# A nanobody on the helices of EspC

The target is the excreted virulence factor EspC (Type VII ESX diderm) from Cellulomonas sp. SLBN-39, possibly a single domain of it.

Target sequence: MVSTPSTHPPDSSEAFERLLEDRGRALDAAGDTDGAGGLSSVRGLIWYAKGHEGVISATRAYTFASHRAEAYEQEADLYAHAGDVAREQVARRAAAAIRDVMAEGLGG

Starting nanobody (VHH): EVKLVESGGGLVQPGGSLRLSCAASGSIFGLWLMGWYRQTPGKQRDLVADISSRGSTFYGDSVKGRFTISRDNTKNTVYLQMNSLKPEDTAVYYCYGITFSALAYWGQGTQVTVSS

Predicted complex (target, then binder):
């Protein structure tokens, strides 16, 4: 075994949080405010959980991201059913951005 | 506004079981995540488990394999089946829920005490 745990264990959420922040800024700069909003929503959930739990694991942070993308997809389905194409597209772009960043983080 | 009401807490011997329930009422539209935290005095809250409206779960390391979270969307109720209880599981258990607008709601808590 290499070392004892620190306040930031090797699999903490920290790297994923930086990735979310970096990609959110890039999406904003490119004009994709819906995608940036999705990433910001995940960062908010992680920040909220850290306020209660302290340091959280990467696994928990990715689970928050997955759950949030699911929520956007459910919301989009409701808007589609109501014929609200604009709100549907906002929610779908937010979910897609989250899933793209998750895939990047897991692959990198 | 959302109101969350926990029930099912109590005193149980080590190795025993309890089933907690949390019923959501009020403006429950978009309540996509529900779950449980627990807290002992003077400590940070400890994640127990949560479950999405599609049934996707997450468990805290200390409860994996012993606790099962489930959700009935038609009743807007989440359940926590707690098996093989240990004295370390003694805590106030809080139900929580998160809406599409990312507002978090909390119950008042229910005491679980595991003692011989």
């Amino acid at each position: 075994m290499v070392s004892t745990p620190s306040t930031h264990p090797p699999d903490s959420s920290e790297a994923f949080e930086r990735l979310l922040e970096d990609r959110g800024r890039a999406l904003d700069a490119a004009g994709d405010t819906d995608g940036a909003g999705g990433l910001s929503s995940v960062r908010g959930l992680i920040w909220y959980a850290k306020g209660h739990e302290g340091v959280i694991s990467a696994t928990r942070a990715y689970t928050f991201a997955s759950h949030r993308a699911e929520a956007y997809e459910q919301e989009a389905d409701l808007y589609a059913h109501a014929g609200d194409v604009a709100r549907e597209q906002v929610a779908r772009r937010a979910a897609a951005a989250i899933r793209d960043v998750m895939a990047e983080g897991l692959g990198g | 506004e959302v109101k969350l009401v926990e029930s099912g807490g109590g005193l149980v011997q080590p190795g025993g079981s309890l089933r907690l329930s949390c019923a959501a009422s009020g403006s429950i539209f978009g309540l996509w995540l529900m779950g449980w935290y627990r807290q002992t005095p003077g400590k940070q809250r400890d994640l127990v488990a949560d479950i999405s409206s599609r049934g996707s779960t997450f468990y805290g390391d200390s409860v994996k394999g012993r606790f099962t979270i489930s959700r009935d969307n038609t009743k807007n109720t989440v359940y926590l089946q707690m098996n093989s209880l240990k004295p370390e599981d003694t805590a106030v258990y809080y139900c929580y829920g998160i809406t599409f607008s990312a507002l978090a709601y909390w119950g008042q808590g229910t005491q679980v005490t595991v003692s011989s």

Residues are numbered sequentially along each chain, not by an antibody scheme. All structures and binding outcomes here are computed predictions, not measurements.

The nanobody lies against a largely helical surface. Its CDR1 and CDR3 reach target Leu45, Arg68 and Ala71, while CDR2 runs from target Thr59 to Asp77. Framework residues meet target Tyr48, His52, Glu53 and Arg60. Each variant is made from, and compared with, the working design: the best so far.

## 1. F58D

Binder Phe58, in CDR2, packs against target Thr59, Arg60 and Thr63. The prediction for F58D is that binding is sharply down. No reliable pose emerges. Aspartate could pair with the arginine, but probably cannot replace the ring's broad contact.

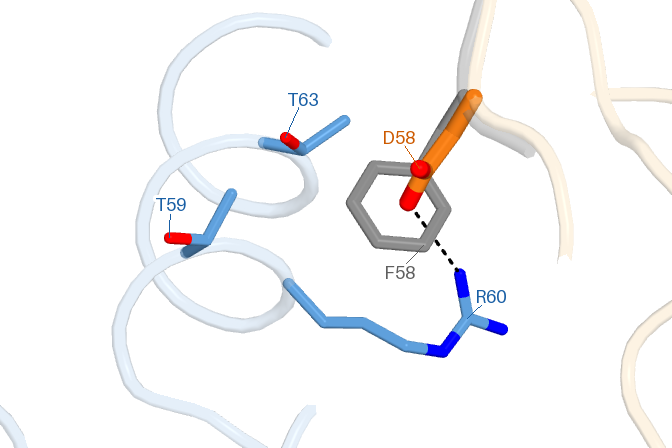
F58D beside target Thr59, Arg60 and Thr63, with the old side chain gray, the new one orange and target residues blue. Dashes in these pictures mark polar contacts in a single prediction; some don't hold up in repeat predictions, and the text doesn't count them.

## 2. F58E

Glutamate offers a longer acidic side chain in place of the same ring. In the presence of F58E, predicted binding appears greatly diminished. The pose is again uncertain, suggesting that extra reach toward target Arg60 does not compensate for lost packing.

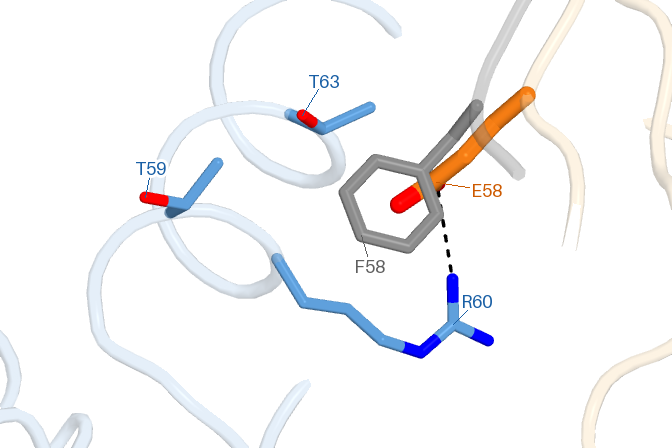
F58E beside target Thr59, Arg60 and Thr63.

## 3. F58T

Threonine, small and uncharged, now replaces binder Phe58. Under F58T, the interface is expected to become much weaker. This variant also lacks a dependable pose, so the common problem seems to be loss of the ring rather than added charge.

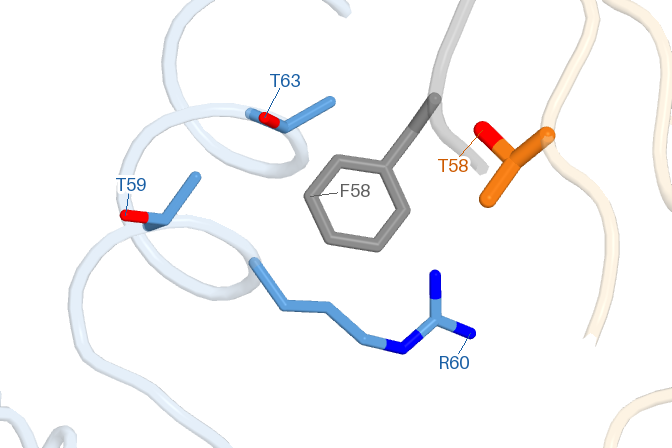
F58T beside target Thr59, Arg60 and Thr63.

## 4. A102D

Binder Ala102, in CDR3, has no steady contact with the target. What A102D does to predicted binding is improve it greatly. Asp102 forms a salt bridge with target Arg68, hydrogen-bonds to Ser41 and packs on Leu45, although binder Ser56 loses its hydrogen bond to target His67. The gain probably comes from giving an idle position complementary partners. This variant becomes the working design.

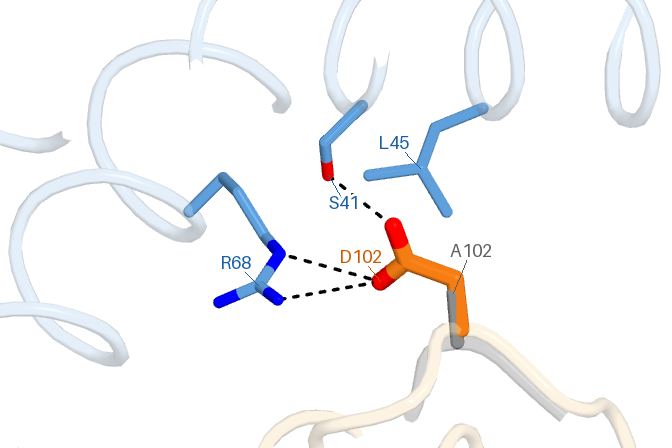
A102D with target Ser41, Leu45 and Arg68.

## 5. I98T

Binder Ile98, in CDR3, rests against target Leu45. With I98T introduced, predicted affinity falls steeply. Thr98 only grazes the leucine, and binder Leu33 loses contact with target Phe64, though binder Phe100 gains one with target Leu78. A smaller, more polar side chain probably leaves this hydrophobic patch poorly filled.

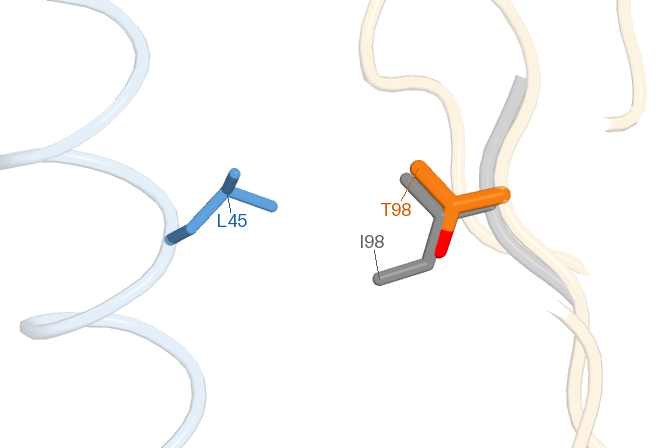
I98T beside target Leu45.

## 6. F100W

Binder Phe100, in CDR3, packs on target Ala71, Gln74 and Glu75, and its backbone hydrogen-bonds to Arg68. The prediction for F100W is that binding is about level. Trp100 keeps the backbone bond and packs on target Glu75 and Leu78, while binder Ser56 regains its bond to target His67. The larger ring seems merely to trade contacts, and Phe100 stays.

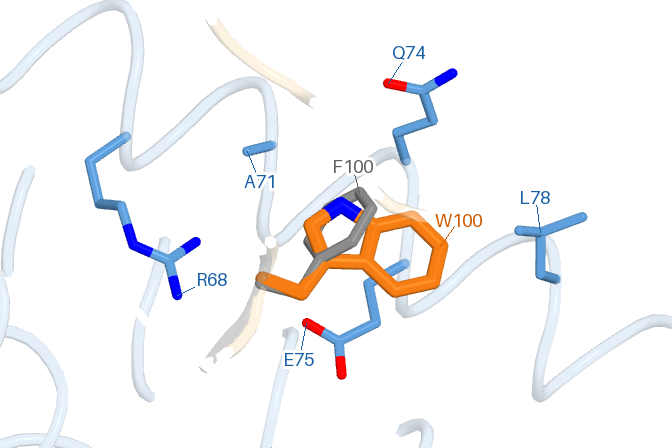
F100W with target Arg68, Ala71, Gln74, Glu75 and Leu78.

## 7. F29S

Binder Phe29, in CDR1, only brushes target Gln74 in the working design. In the presence of F29S, predicted binding appears enhanced. Ser29 makes no steady target contact, so the contacts do not explain the gain. The replacement joins A102D in the working design.

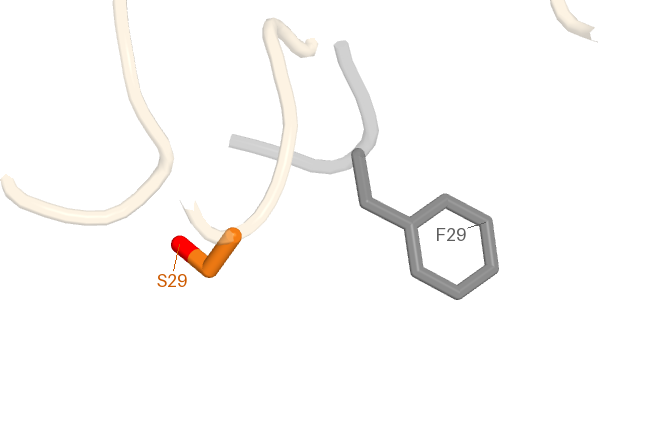
F29S, with the old binder laid onto the new pose and no target residue close enough to draw.

## 8. R54T

Binder Arg54, in CDR2, packs on target Glu70 and Gln74 and forms a salt bridge with Asp77. Under R54T, the interface is expected to be neither much stronger nor much weaker. Thr54 hydrogen-bonds to target Glu70, while binder Ser52 loses its bond to that residue. The salt bridge appears dispensable, but with no clear gain Arg54 stays.

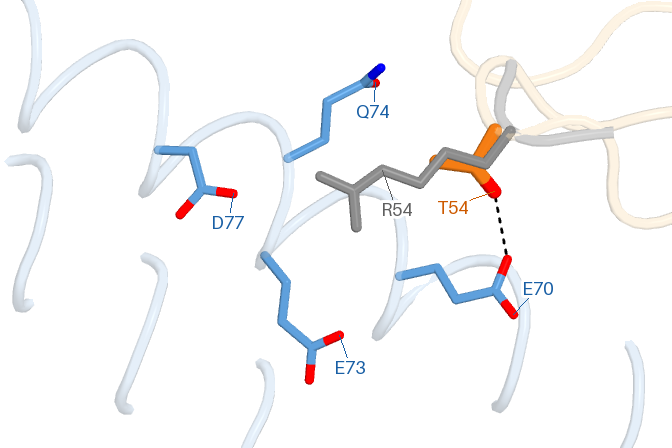
R54T with target Glu70, Glu73, Gln74 and Asp77.

## 9. L33N

Binder Leu33, in CDR1, lies against target Phe64. What L33N does to predicted binding is reduce it severely. No convincing pose is found. Asparagine may be too short to cover the aromatic ring or to reach a polar partner instead.

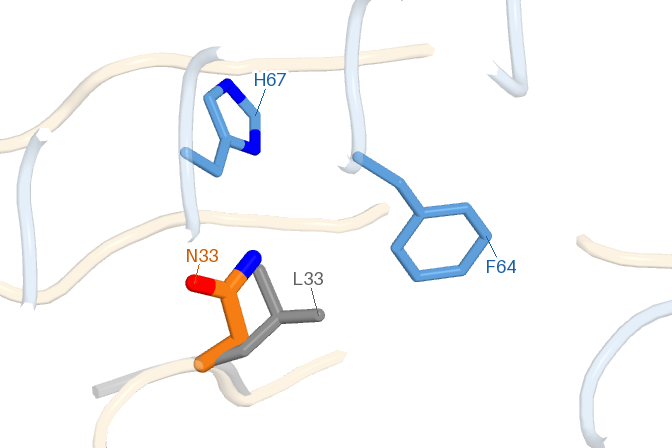
L33N near target Phe64 and His67, with the variant laid onto the earlier design's pose.

## 10. D50W + T57I

In CDR2, binder Asp50 forms a salt bridge with target Arg60, and binder Thr57 scarcely meets target His67. With D50W + T57I introduced, predicted affinity drops sharply. The complex has no reliable pose. Exchanging a charge partner for a bulky ring is a plausible cause, but the replacements are not tested separately.

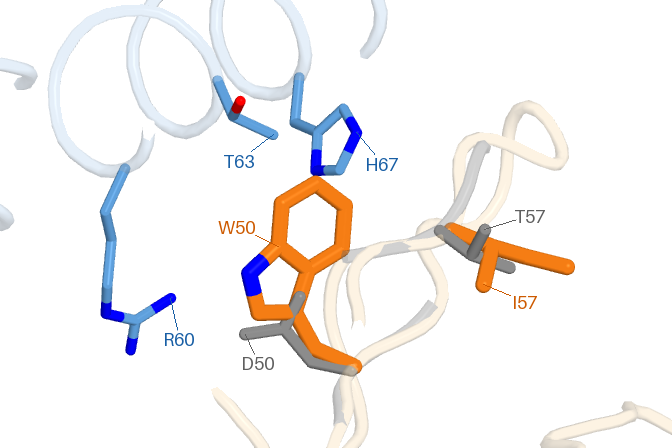
D50W + T57I near target Arg60, Thr63 and His67, with the variant laid onto the earlier design's pose.

## 11. F58L + Y96H

Binder Phe58 covers target Thr59, Arg60 and Thr63, while binder Tyr96, in CDR3, just grazes Arg60. The prediction for F58L + Y96H is that binding is down. Leu58 keeps target Arg60 and Thr63 but loses Thr59, and His96 packs on and hydrogen-bonds to target Tyr48. Leucine may partly substitute for the ring, though its effect cannot be separated from the histidine's.

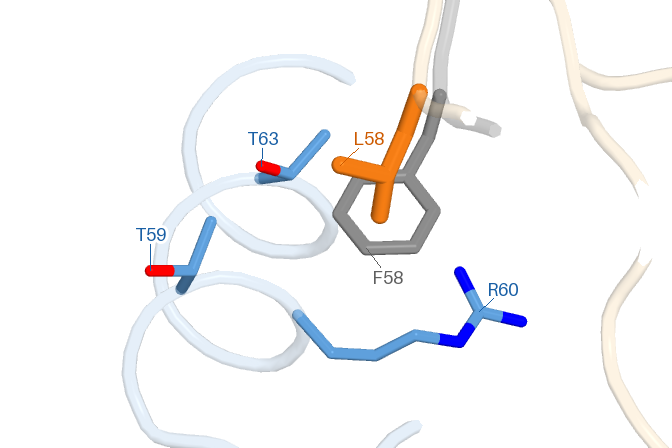
F58L beside target Thr59, Arg60 and Thr63.

## 12. S52P + D102S

Binder Ser52, in CDR2, hydrogen-bonds to target Glu70, and binder Asp102 engages target Ser41, Leu45 and Arg68. In the presence of S52P + D102S, predicted binding appears much diminished. Pro52 packs on target His67 without the Glu70 bond, and Ser102 hardly reaches target Ser41 or Arg68. Binder Arg54 and Ser56 also lose contacts with target Glu70. Weakened polar pairing at either site could be responsible.

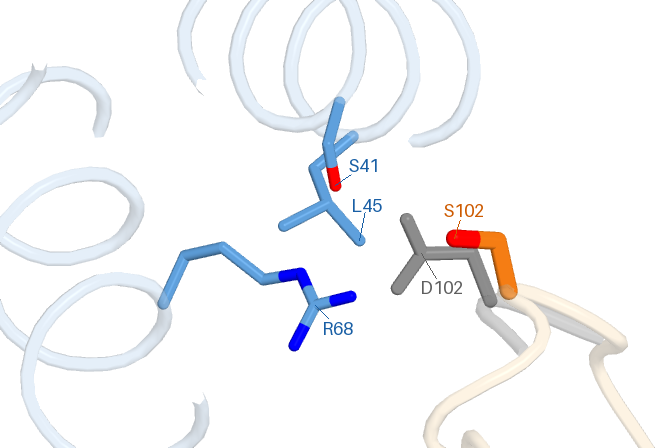
D102S with target Ser41, Leu45 and Arg68.

## 13. W32H

Binder Trp32, in CDR1, spans target Leu45, His67, Arg68 and Ala71. Under W32H, the interface is expected to become far weaker. His32 retains only Arg68 and Ala71. Target His67 gains contact with binder Leu33 but loses packing from binder Ser56. The smaller ring probably cannot bridge the site as tryptophan does.

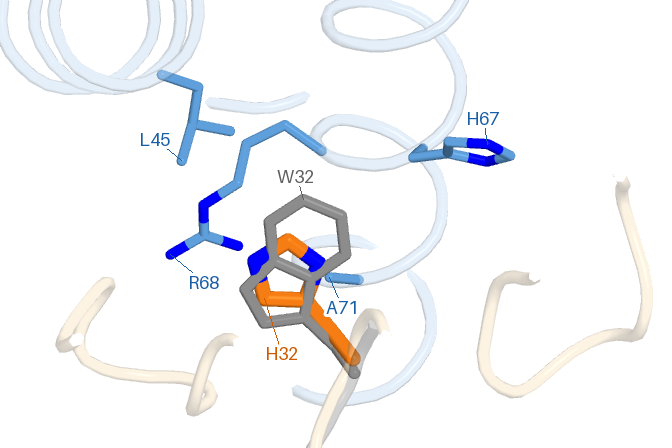
W32H with target Leu45, His67, Arg68 and Ala71.

## 14. S52R

Arginine replaces binder Ser52, whose hydrogen-bond partner is target Glu70. What S52R does to predicted binding is reduce it drastically. No trustworthy pose results. Although its charge complements glutamate, arginine is probably too large for this position.

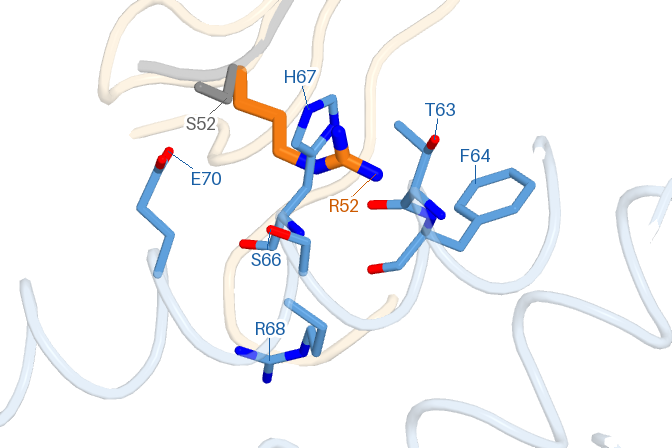
S52R near target Thr63, Phe64, Ser66, His67, Arg68 and Glu70, with the variant laid onto the earlier design's pose.

## 15. S52T + A104F

Binder Ser52 bonds to target Glu70, and binder Ala104, in CDR3, touches target Tyr48. With S52T + A104F introduced, predicted affinity rises. Thr52 keeps the hydrogen bond and packs on target His67 and Glu70, while Phe104 covers target Leu45 as well as Tyr48. Binder Trp32 and Ile98 gain contact with target Phe64, and binder Gln44 with target Glu53. Fuller packing is the likely reason, though neither replacement can be credited alone. Both enter the working design.

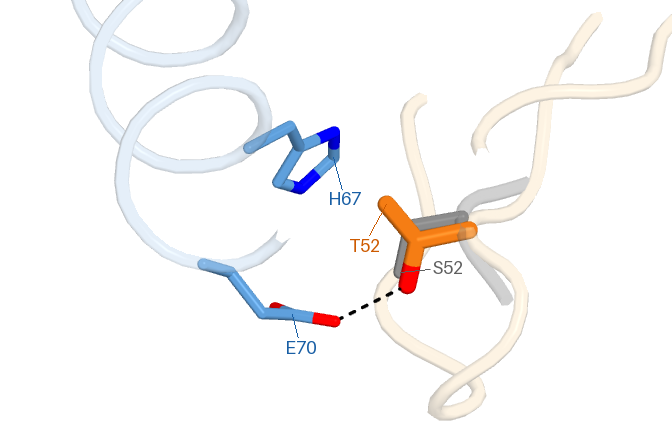
S52T with target His67 and Glu70.

## 16. T52V + F104D

Binder Thr52 contacts target His67 and Glu70, and binder Phe104 lies on target Leu45 and Tyr48. The prediction for T52V + F104D is that binding is far down. The pose cannot be placed with confidence. Valine lacks the hydroxyl that bonds to Glu70, and aspartate brings charge to a hydrophobic patch, so either could contribute.

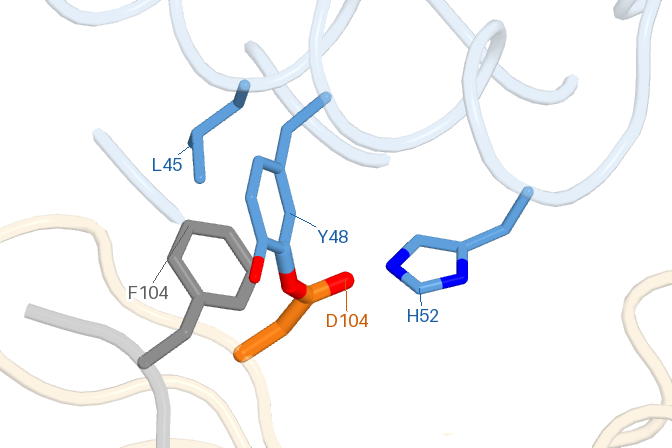
F104D near target Leu45, Tyr48 and His52.

## 17. T52S + F58D

Binder Thr52 packs on target His67 and Glu70 and bonds to the latter, while binder Phe58 now rests on target Arg60 and Thr63. In the presence of T52S + F58D, predicted binding appears greatly diminished. Ser52 keeps only the hydrogen bond, and binder Leu33 picks up target His67. Asp58 touches target Thr63 and forms a salt bridge with Arg60. Given the earlier result for F58D alone, that bridge is probably a poor exchange for the ring.

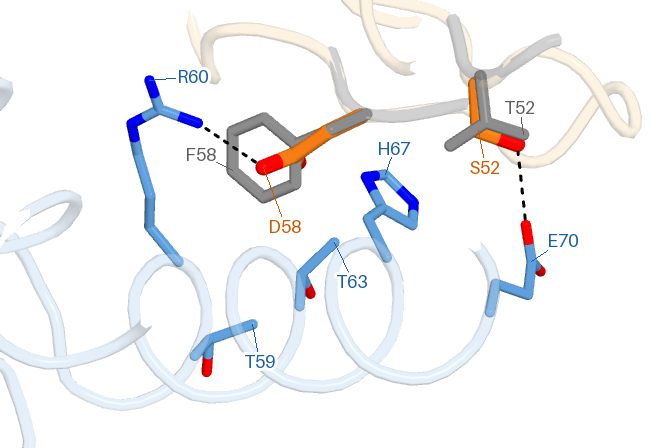
T52S + F58D with target Thr59, Arg60, Thr63, His67 and Glu70.

## 18. L33Q + F100M

Binder Leu33 touches target Phe64, while binder Phe100 packs on target Ala71 and Glu75 and bonds through its backbone to Arg68. Under L33Q + F100M, the interface is expected to stay about as strong. Met100 preserves the ring's contacts, and Gln33 hydrogen-bonds to target His67, which loses packing from binder Ser56. Glutamine may reach a partner that the shorter asparagine cannot. Neither replacement is kept.

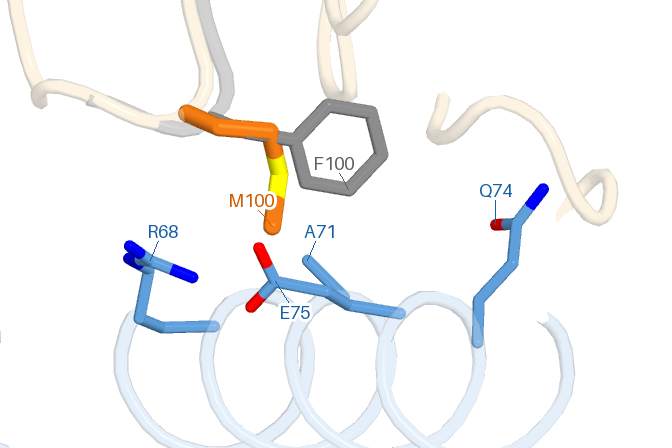
F100M with target Arg68, Ala71, Gln74 and Glu75.

## What the target favors

The best design carries F29S + S52T + A102D + A104F. Its modelled interface is confident, and its predicted binding is far better than that of the starting design.

Final sequence: EVKLVESGGGLVQPGGSLRLSCAASGSISGLWLMGWYRQTPGKQRDLVADITSRGSTFYGDSVKGRFTISRDNTKNTVYLQMNSLKPEDTAVYYCYGITFSDLFYWGQGTQVTVSS

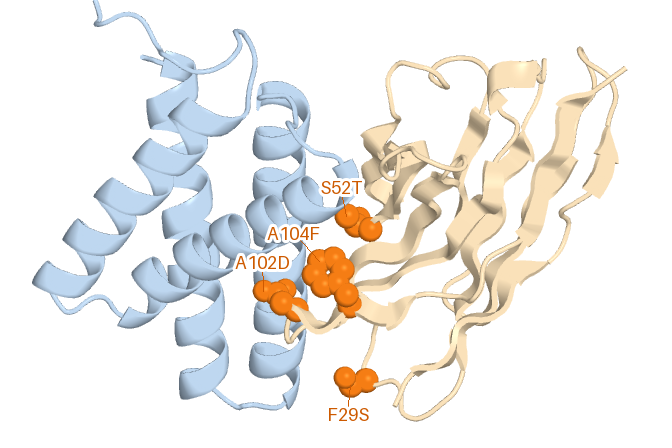
The final complex, with the target pale blue, the binder pale orange and side chains that differ from the start as orange spheres.

The predictions favor substantial hydrophobic cover: binder Trp32 and Ile98 around target Leu45 and Phe64, and binder Phe58 over target Arg60 and Thr63. They also favor an aspartate at binder position 102, facing target Arg68 and Ser41. A small hydroxyl side chain at binder position 52 for target Glu70 and a ring at 104 for target Leu45 and Tyr48 are favored as a pair. Binder Asp50 seems worth keeping opposite target Arg60, although it is only replaced alongside another residue.

There is more latitude elsewhere on the binder. Position 29 does better with serine than phenylalanine, 54 accepts threonine, and 100 accepts tryptophan or, together with Gln33, methionine. The predictions argue against smaller, more polar side chains at 32, 58 and 98, asparagine at 33, arginine at 52, and giving up an aromatic contact simply to gain a salt bridge.